# Design review: a nanobody against a viral structural protein

## The starting design and how it sat

The starting binder was a 123-residue nanobody (VHH), modelled against a helical face of a viral structural protein. The target sequence may represent just one domain of that protein.

Target sequence: MEIYIELLRPVNPTGRSFITNVYGAILAKDKELIEKYKKEIMRNIPKLGFKMEEAIGRGKLISGTIAIVIDDVTKEPKKIYTKDIKVWNIEGTLSEKKEVEIF

Starting design: EVQLLESGGGEVQPGGSLRLSCAASGFTGEIVLMSWYRQAPGKQREWVSTILDDGLAKYAESVKGRFTISRDNAKNTLYLQMSSLRAEDTAVYYCATNIVGDDPNDEAGTYYWGQGTLVTVKP

Backbone model:
Amino acid sequence: MEIYIELLRPVNPTGRSFITNVYGAILAKDKELIEKYKKEIMRNIPKLGFKMEEAIGRGKLISGTIAIVIDDVTKEPKKIYTKDIKVWNIEGTLSEKKEVEIF
Amino acid sequence: EVQLLESGGGEVQPGGSLRLSCAASGFTGEIVLMSWYRQAPGKQREWVSTILDDGLAKYAESVKGRFTISRDNAKNTLYLQMSSLRAEDTAVYYCATNIVGDDPNDEAGTYYWGQGTLVTVKP
């Protein structure tokens, strides 16, 4: 079986926050996976981040999915991969006339 | 309580070498990764290198081929061998680590930081 977590972040695996945010998203999706396999998950998040940096480039804003393949019986994570990744470019800067204010 | 103690900083000539050490103590659980960061005066802290608990090492582009990260798992000690030092390498170097505890309810991503060790490469 697979679990899917949505990602919308700059590619920045060198920051400690990448690990924390990906871990937090996995924990929110499947607490039992974390309870059983915390160390294995934690080891692989930095590796995923560096592979993304290698494939896409540092600092690129991306959206898409991280998929985790899980053994149906043991719940052991078998594979972590990216799915449907989009790379975003800056279209432009909002003009001063279009800036918005709340207060 | 977790303590990270850096050492090995000092003053060197351009082209010289230094070896930094970071000793980790006072923790329960496993060290998943250990990293070096540096901060030059007036600049933001930047990542230098990371080594995972399986020995996979990664480097910032600016230090590739000049710096070598290593760890001694038995001593819980991180090293940075710096060679071919340049003026732009002058900074306070910080050790950082992420530790996985045994409590399943602990939030991940707690980084522990050392106090820093100063490296000065003379002009």
């Amino acid at each position: 079986m697979e679990i899917y977590i949505e990602l919308l972040r700059p590619v920045n695996p060198t920051g400690r926050s990448f690990i924390t945010n990906v871990y937090g998203a996995i924990l929110a999706k499947d607490k039992e996976l974390i309870e059983k396999y915390k160390k294995e998950i934690m080891r692989n998040i930095p590796k995923l981040g560096f592979k993304m940096e290698e494939a896409i480039g540092r600092g690129k804003l991306i959206s898409g999915t991280i998929a985790i393949v899980i053994d149906d019986v043991t719940k052991e994570p078998k594979k972590i991969y990216t799915k449907d990744i989009k790379v975003w470019n800056i279209e432009g800067t909002l003009s001063e006339k279009k800036e918005v204010e709340i207060f | 309580e977790v303590q990270l103690l850096e050492s090995g900083g000092g003053e060197v000539q351009p082209g010289g070498s230094l070896r930094l050490s970071c000793a980790a103590s006072g923790f329960t659980g496993e060290i998943v990764l250990m990293s070096w960061y540096r901060q030059a005066p007036g600049k933001q802290r930047e990542w230098v290198s990371t080594i995972l608990d399986d020995g996979l090492a990664k480097y910032a582009e600016s230090v590739k081929g000049r710096f070598t990260i290593s760890r001694d798992n038995a001593k819980n000690t991180l090293y940075l061998q710096m060679s071919s030092l340049r003026a732009e390498d002058t900074a306070v170097y910080y050790c950082a680590t992420n530790i996985v505890g045994d409590d399943p309810n602990d939030e991940a991503g707690t980084y522990y930081w050392g106090q820093g060790t100063l490296v000065t490469v003379k002009p």

All structures and effects on binding here were computed predictions, and none was measured. Residues are numbered sequentially along each chain, without an antibody numbering scheme.

In the binder's CDR1, E30 formed salt bridges with target K39 and R43, V32 lay against target M42 and R43, and L33 rested on target P46. In CDR2, D53 and D54 paired with target R43 and K47 respectively, L52 covered target P46 and K47, L56 touched that same lysine, and K58 leaned on target F50.

In CDR3, V100 sat against target K38 and M42, and A108 against target Y23 and M42. Binder D103 made a backbone hydrogen bond to target K38, while P104 met target E35 and Y111 met target R16. Each trial changed the best design so far, called the parent, and was compared with it.

## The CDR3 base and the surface around target P46 and K47

Trial 1 made the binder change N98→R, and predicted binding worsened. N98 had only grazed target M42, and the variant could not be placed reliably on the target. A long, positive side chain may have been hard to accommodate at the base of CDR3. The change was dropped.

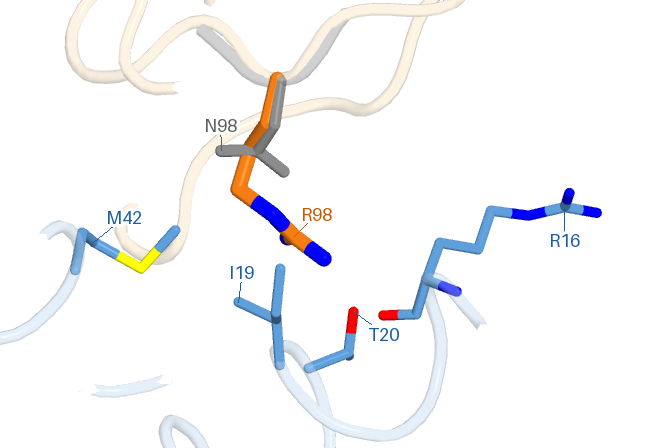
Binder N98→R laid onto the parent's pose, with the old side chain in gray, the new one in orange and target R16, I19, T20 and M42 in blue. These views use one predicted model apiece and draw its polar contacts as dashes; the discussion ignores those that don't recur across predictions.

In trial 2 the binder acquired L33→S, and the complex was expected to be about as stable as before. The leucine had rested on target P46, whereas the serine kept no consistent contact. That hydrophobic contact therefore seemed dispensable in this design, but with nothing gained, L33 stayed.

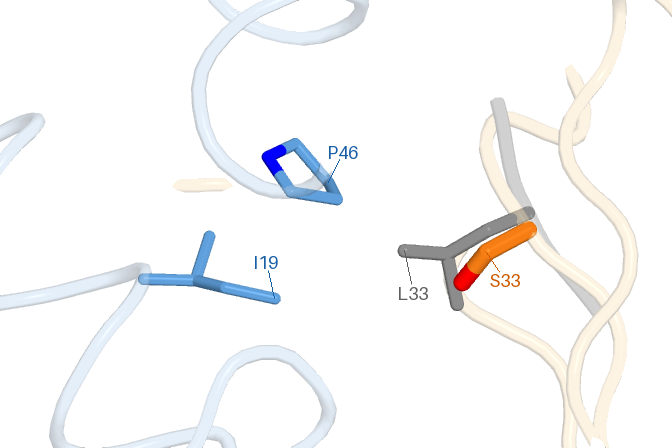
Binder L33→S near target I19 and P46.

With D54→E/Y111→Q in trial 3, the binder was predicted to grip the target less well. D54 had formed a salt bridge with target K47 and Y111 had lain against target R16, but the variant's position was uncertain. Either lengthening the acid or removing the aromatic ring could have been responsible, and neither change was kept.

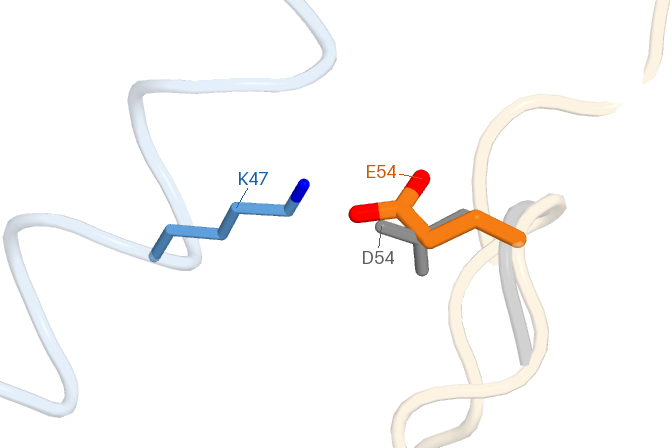
Binder D54→E laid onto the parent's pose beside target K47.

Trial 4 tested L52→Y, and the computed verdict on binding was much worse. The leucine had fitted against target P46 and K47, and no dependable binding mode emerged with tyrosine. The larger, stiffer ring probably did not fit so close to the helix. L52 was retained.

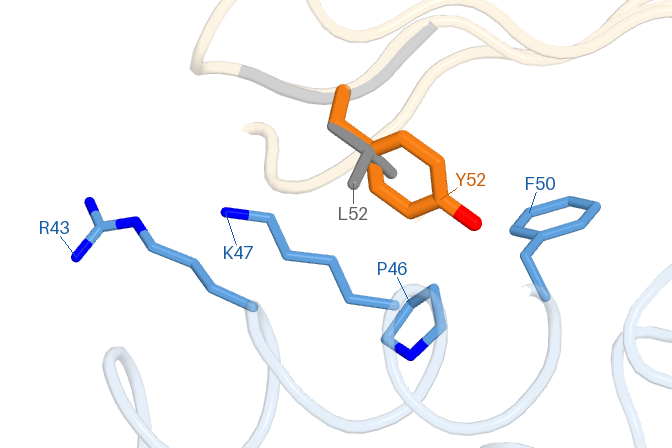
Binder L52→Y laid onto the parent's pose among target R43, P46, K47 and F50.

## The loops along the basic helix

In trial 5 the binder acquired E30→D/P104→D, and the complex was predicted to be more stable. The shorter D30 preserved the salt bridges with target K39 and R43. Position 104 gave up its packing against target E35 and made a backbone hydrogen bond to target K38, while binder D103 lost its own. Binder N105 and E107 gained backbone hydrogen bonds to target Y23, and N105 also settled against target I34.

Removing the proline may have let CDR3 adopt a better-fitting shape, although neither change was tested alone. Both were carried forward in the new parent.

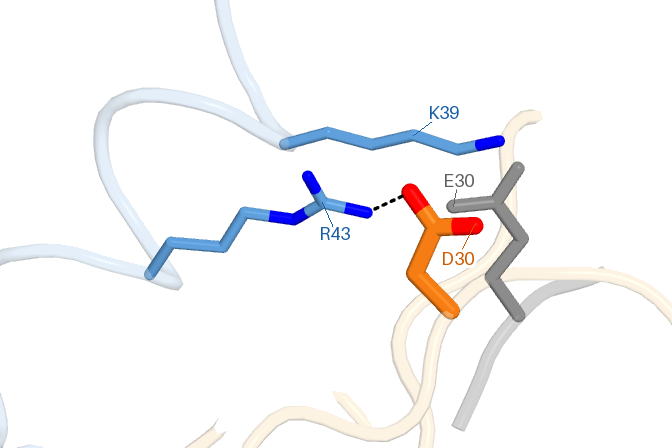
Binder E30→D beside target K39 and R43.

With L56→T in trial 6, the modelled grip on the target improved. L56 no longer had a consistent target contact in this parent, and the threonine had none either. Elsewhere, binder L33 gained packing against target T14, and binder Y111 against target I19. The contacts at position 56 did not explain the improvement. This variant became the parent.

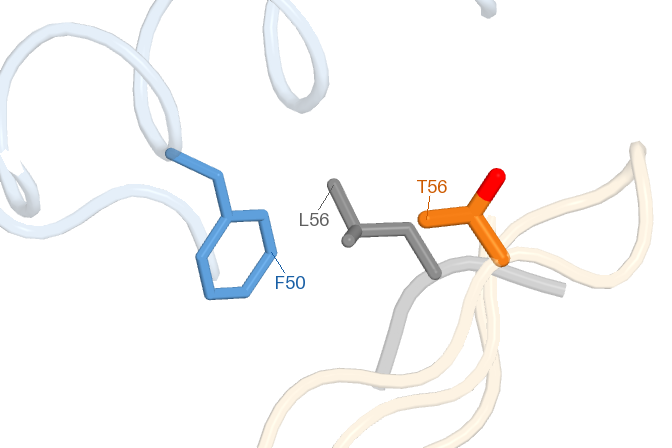
Binder L56→T near target F50.

Trial 7 introduced D102→T/N105→E, and predicted binding worsened sharply. In the parent, D102 had formed a salt bridge with target K39, and N105 had engaged target Y23 and I34. Afterwards T102 merely brushed target K38 and E105 had no lasting partner. Other contacts rearranged, including loss of the bridge from binder D30 to target R43. Either change could have loosened CDR3, and the parent was kept.

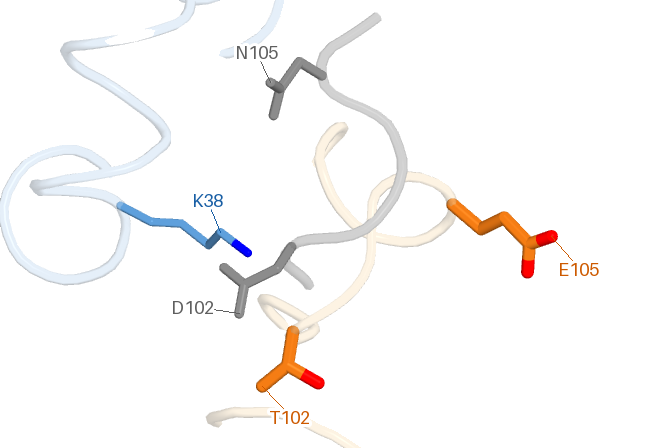
Binder D102→T/N105→E near target K38, with the parent laid onto the variant's pose.

## Around target Y23 and M42

In trial 8 the binder took on N98→R/E107→D, and the complex was expected to be far less stable. N98 had been at the fringe of target M42, while E107 had made backbone hydrogen bonds to target Y23 and K38. The variant had no trustworthy placement. The arginine had already been unfavorable alone, but in a different parent, so the larger loss could not be assigned to the shorter acid. Both changes were dropped.

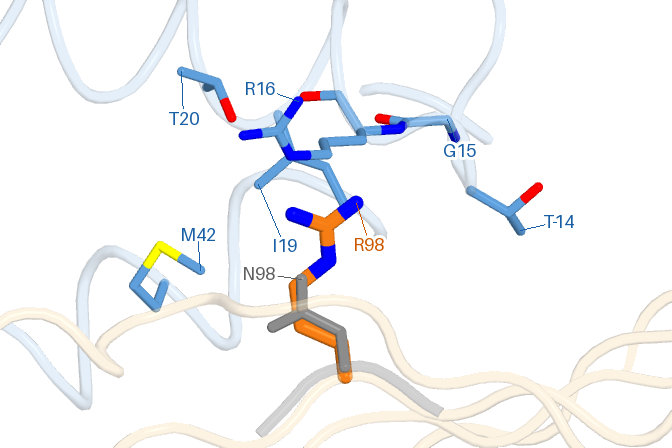
Binder N98→R laid onto the parent's pose near target T14, R16, I19, T20 and M42.

With L33→F/A108→V in trial 9, the binder's predicted grip weakened. F33 kept the leucine's contacts with target T14 and P46 and added target I19, while V108 still met target Y23 and M42. However, binder N105 lost its hold on target Y23 and I34, and binder E107 lost its backbone bond to target K38. The bulkier valine may have lifted the neighboring loop away, though the phenylalanine could also have contributed. The parent stood.

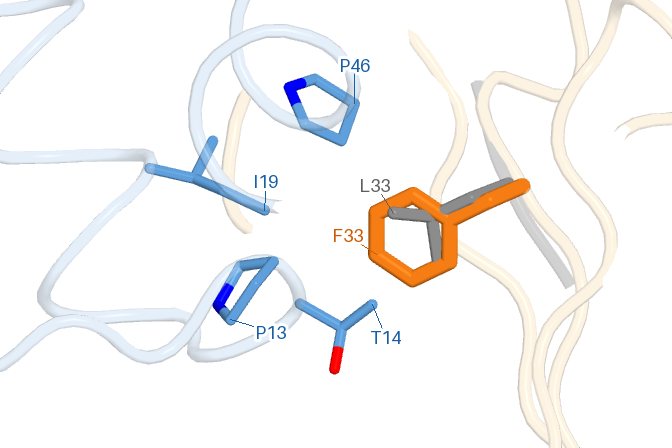
Binder L33→F among target P13, T14, I19 and P46.

For D53→N/V100→T in trial 10, the computed binding verdict was far worse. D53 had bridged target R43 and K47, and V100 had nestled against target K38, K39 and M42. No convincing arrangement was found for the variant. Both changes roughly preserved size, which pointed to chemistry: a lost negative charge, a hydroxyl placed against nonpolar surface, or both. Neither was kept.

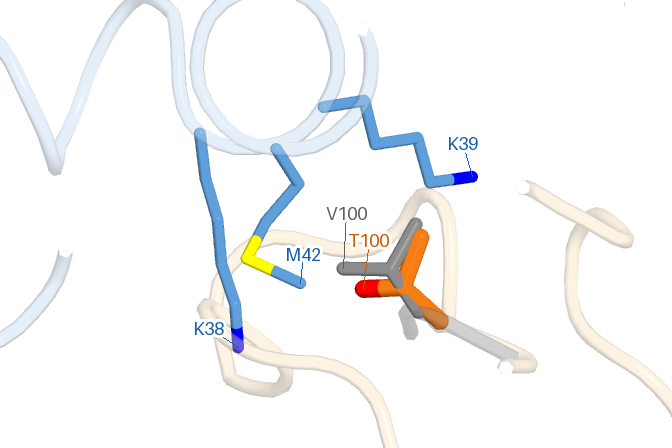
Binder V100→T laid onto the parent's pose against target K38, K39 and M42.

In trial 11 the binder acquired D106→M/A108→W, and the modelled complex was much less stable. D106 had only skimmed target Y23 and L27, whereas A108 had been tucked against target Y23 and M42. The variant could not be positioned with confidence. Crowding by tryptophan was a plausible cause, although the methionine's effect was not separated. The parent was unchanged.

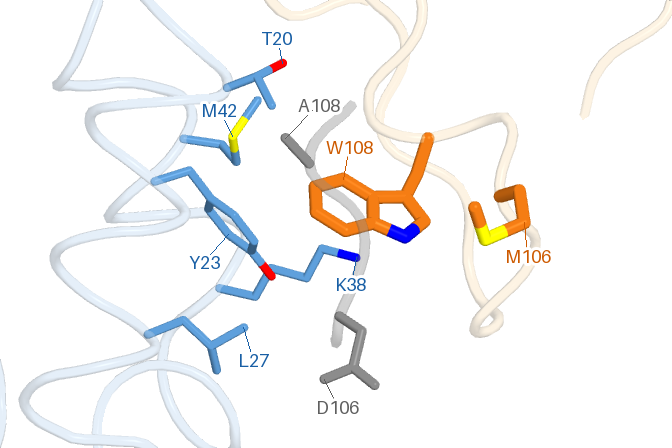
Binder D106→M/A108→W laid onto the parent's pose near target T20, Y23, L27, K38 and M42.

## The acidic stretch of CDR3

With D104→T in trial 12, the binder was predicted to hold the target far less well. The backbone hydrogen bond to target K38 disappeared, and the threonine found no stable contact. The binder shifted, with its V32 moving from target P46 to R43 and its D30 losing the bridge to that arginine. This single change showed that the side chain mattered, perhaps because aspartate supported the loop's shape or complemented the nearby lysines. D104 stayed.

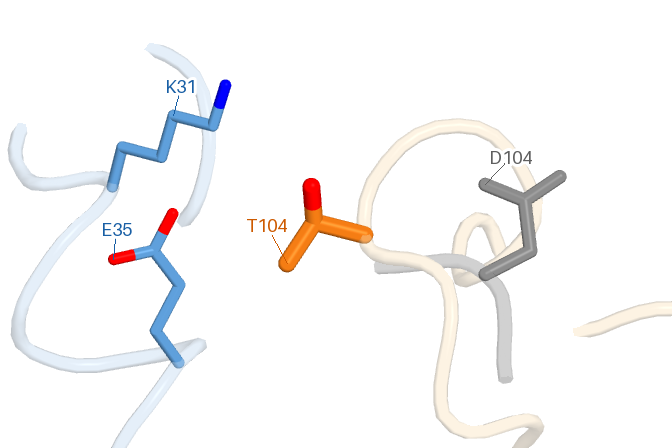
Binder D104→T near target K31 and E35.

Trial 13 made the changes D102→N/E107→R, and predicted binding fell steeply. The salt bridge from D102 to target K39 was lost, as were the backbone bonds from E107 to target Y23 and K38. Neither new residue held a contact, and the binder again shifted. Making the loop less negative probably suited this basic helix poorly. Both changes were discarded.

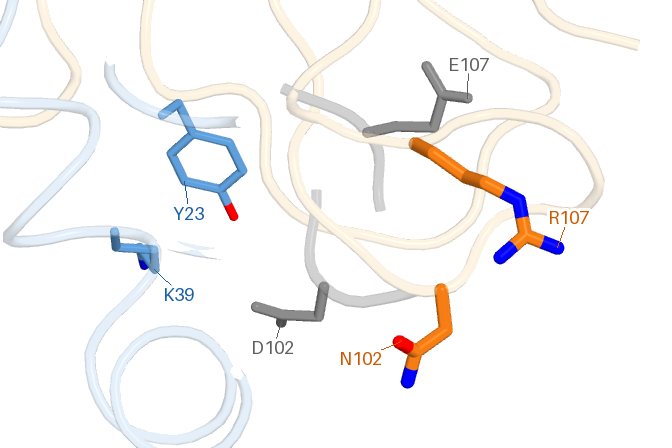
Binder D102→N/E107→R near target Y23 and K39.

## The flanks at target F50 and R16

In trial 14 the binder acquired T50→V, and the complex was expected to be far less stable. The threonine had touched target T14 and F50, but the valine reached only F50. Binder V32 lost target P46, binder L33 lost target T14, and binder D53 lost its bridge to target K47. Because valine is nearly the same shape as threonine, the hydroxyl may have helped to seat this face of the nanobody. T50 was retained.

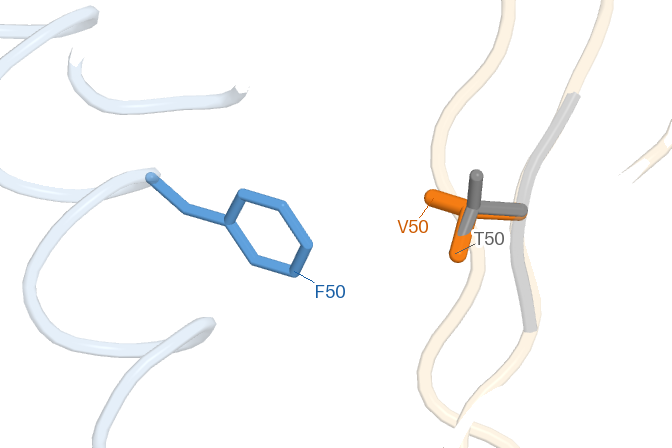
Binder T50→V beside target F50, with the parent laid onto the variant's pose.

With T56→S/G101→D in trial 15, the binder was predicted to grip the target better. S56 lightly touched target F50, where threonine had made no consistent contact, and D101 kept the glycine's backbone hydrogen bond to target K38. Binder L52, D54 and K58 gained packing against target P46, K47 and E53 respectively. In exchange, binder L33 and Y37 lost contact with target T14, and binder W47 with target F50.

Extra negative charge near the target's lysines or a less flexible CDR3 may have helped, but the serine's share was unknown. Both changes passed into the new parent.

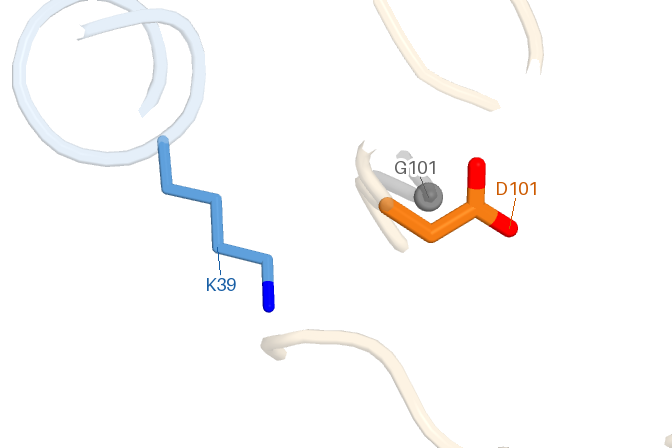
Binder G101→D beside target K39.

Trial 16 tested T50→R/Y111→L, and the computed verdict on binding was much worse. T50 had rested against target F50 and Y111 against target R16, and the variant had no well-defined position. Arginine may have crowded one flank, or leucine may have been a poor substitute for an aromatic ring on the other. Neither change was kept.

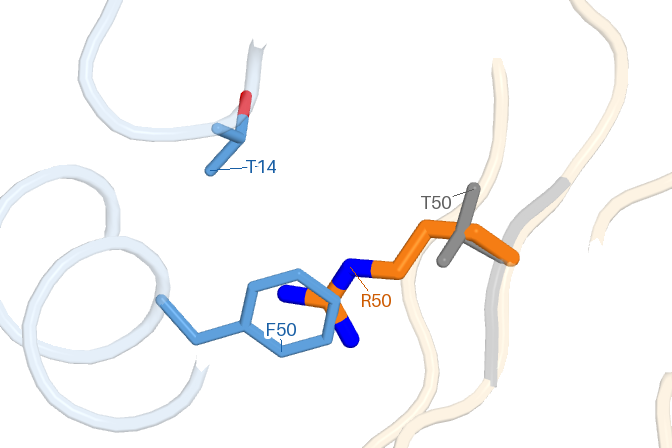
Binder T50→R laid onto the parent's pose near target T14 and F50.

In trial 17 the binder took on E107→L/Y111→E, and the complex was predicted to be far less stable. Position 107 lost its backbone bonds to target Y23 and K38, and position 111 no longer held target R16, despite its complementary charge. The binder moved, separating its K58 from target E53. Either change could have unseated CDR3, and the parent was kept.

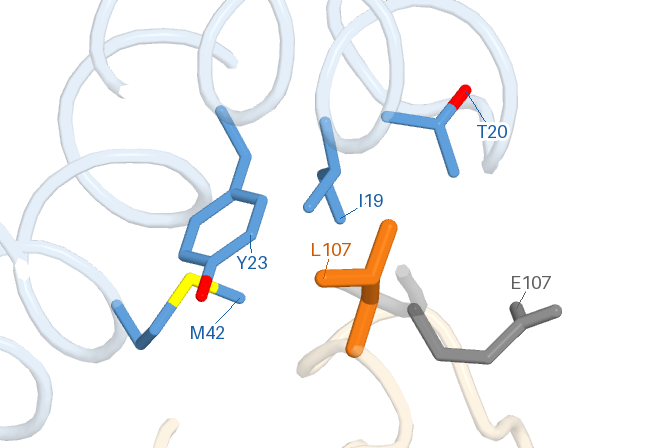
Binder E107→L near target I19, T20, Y23 and M42, with the parent laid onto the variant's pose.

## The interface as a whole

The best design in the series came from trial 15. It differed from the start by E30→D/L56→S/G101→D/P104→D, and its predicted binding was far better, with a confidently modelled interface.

Final design: EVQLLESGGGEVQPGGSLRLSCAASGFTGDIVLMSWYRQAPGKQREWVSTILDDGSAKYAESVKGRFTISRDNAKNTLYLQMSSLRAEDTAVYYCATNIVDDDDNDEAGTYYWGQGTLVTVKP

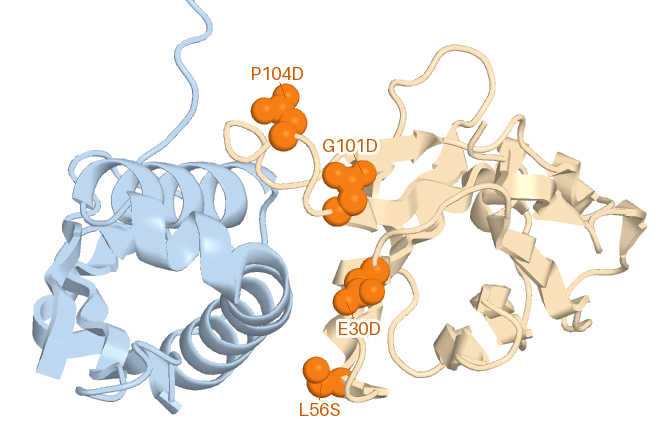
The final complex, with the target in pale blue, the binder in pale orange and the side chains that differ from the start as orange spheres.

The predictions favored an acidic binder surface along target K38, K39, R43 and K47. In the final design, binder D30 bridged target R43, D53 bridged target R43 and K47, and D54 lay against that lysine. Where the helix turned acidic, binder K58 paired with target E53 and E54.

In CDR3, the favored arrangement used backbone hydrogen bonds from D101, D104 and E107 to target K38, and from N105 and E107 to target Y23. Aspartate was strongly preferred to threonine at binder position 104. Binder D102 also seemed worth keeping, although it was changed only in pairs and its salt bridge was not among the final contacts.

For packing, the predictions favored compact nonpolar side chains at binder V32, V100 and A108 around target M42, and leucine at binder 52 against target P46, K47 and F50. Binder T50 suited target F50, and binder Y111 suited target R16. A small polar residue did well at binder 56, and binder 33 tolerated serine in the starting design.

Single changes argued against tyrosine at binder 52, valine at 50, arginine at 98 and threonine at 104. On the less direct evidence of paired changes, the predictions also favored keeping binder A108 small, Y111 aromatic and N105 in place, and avoiding any loss of negative charge opposite the basic helix.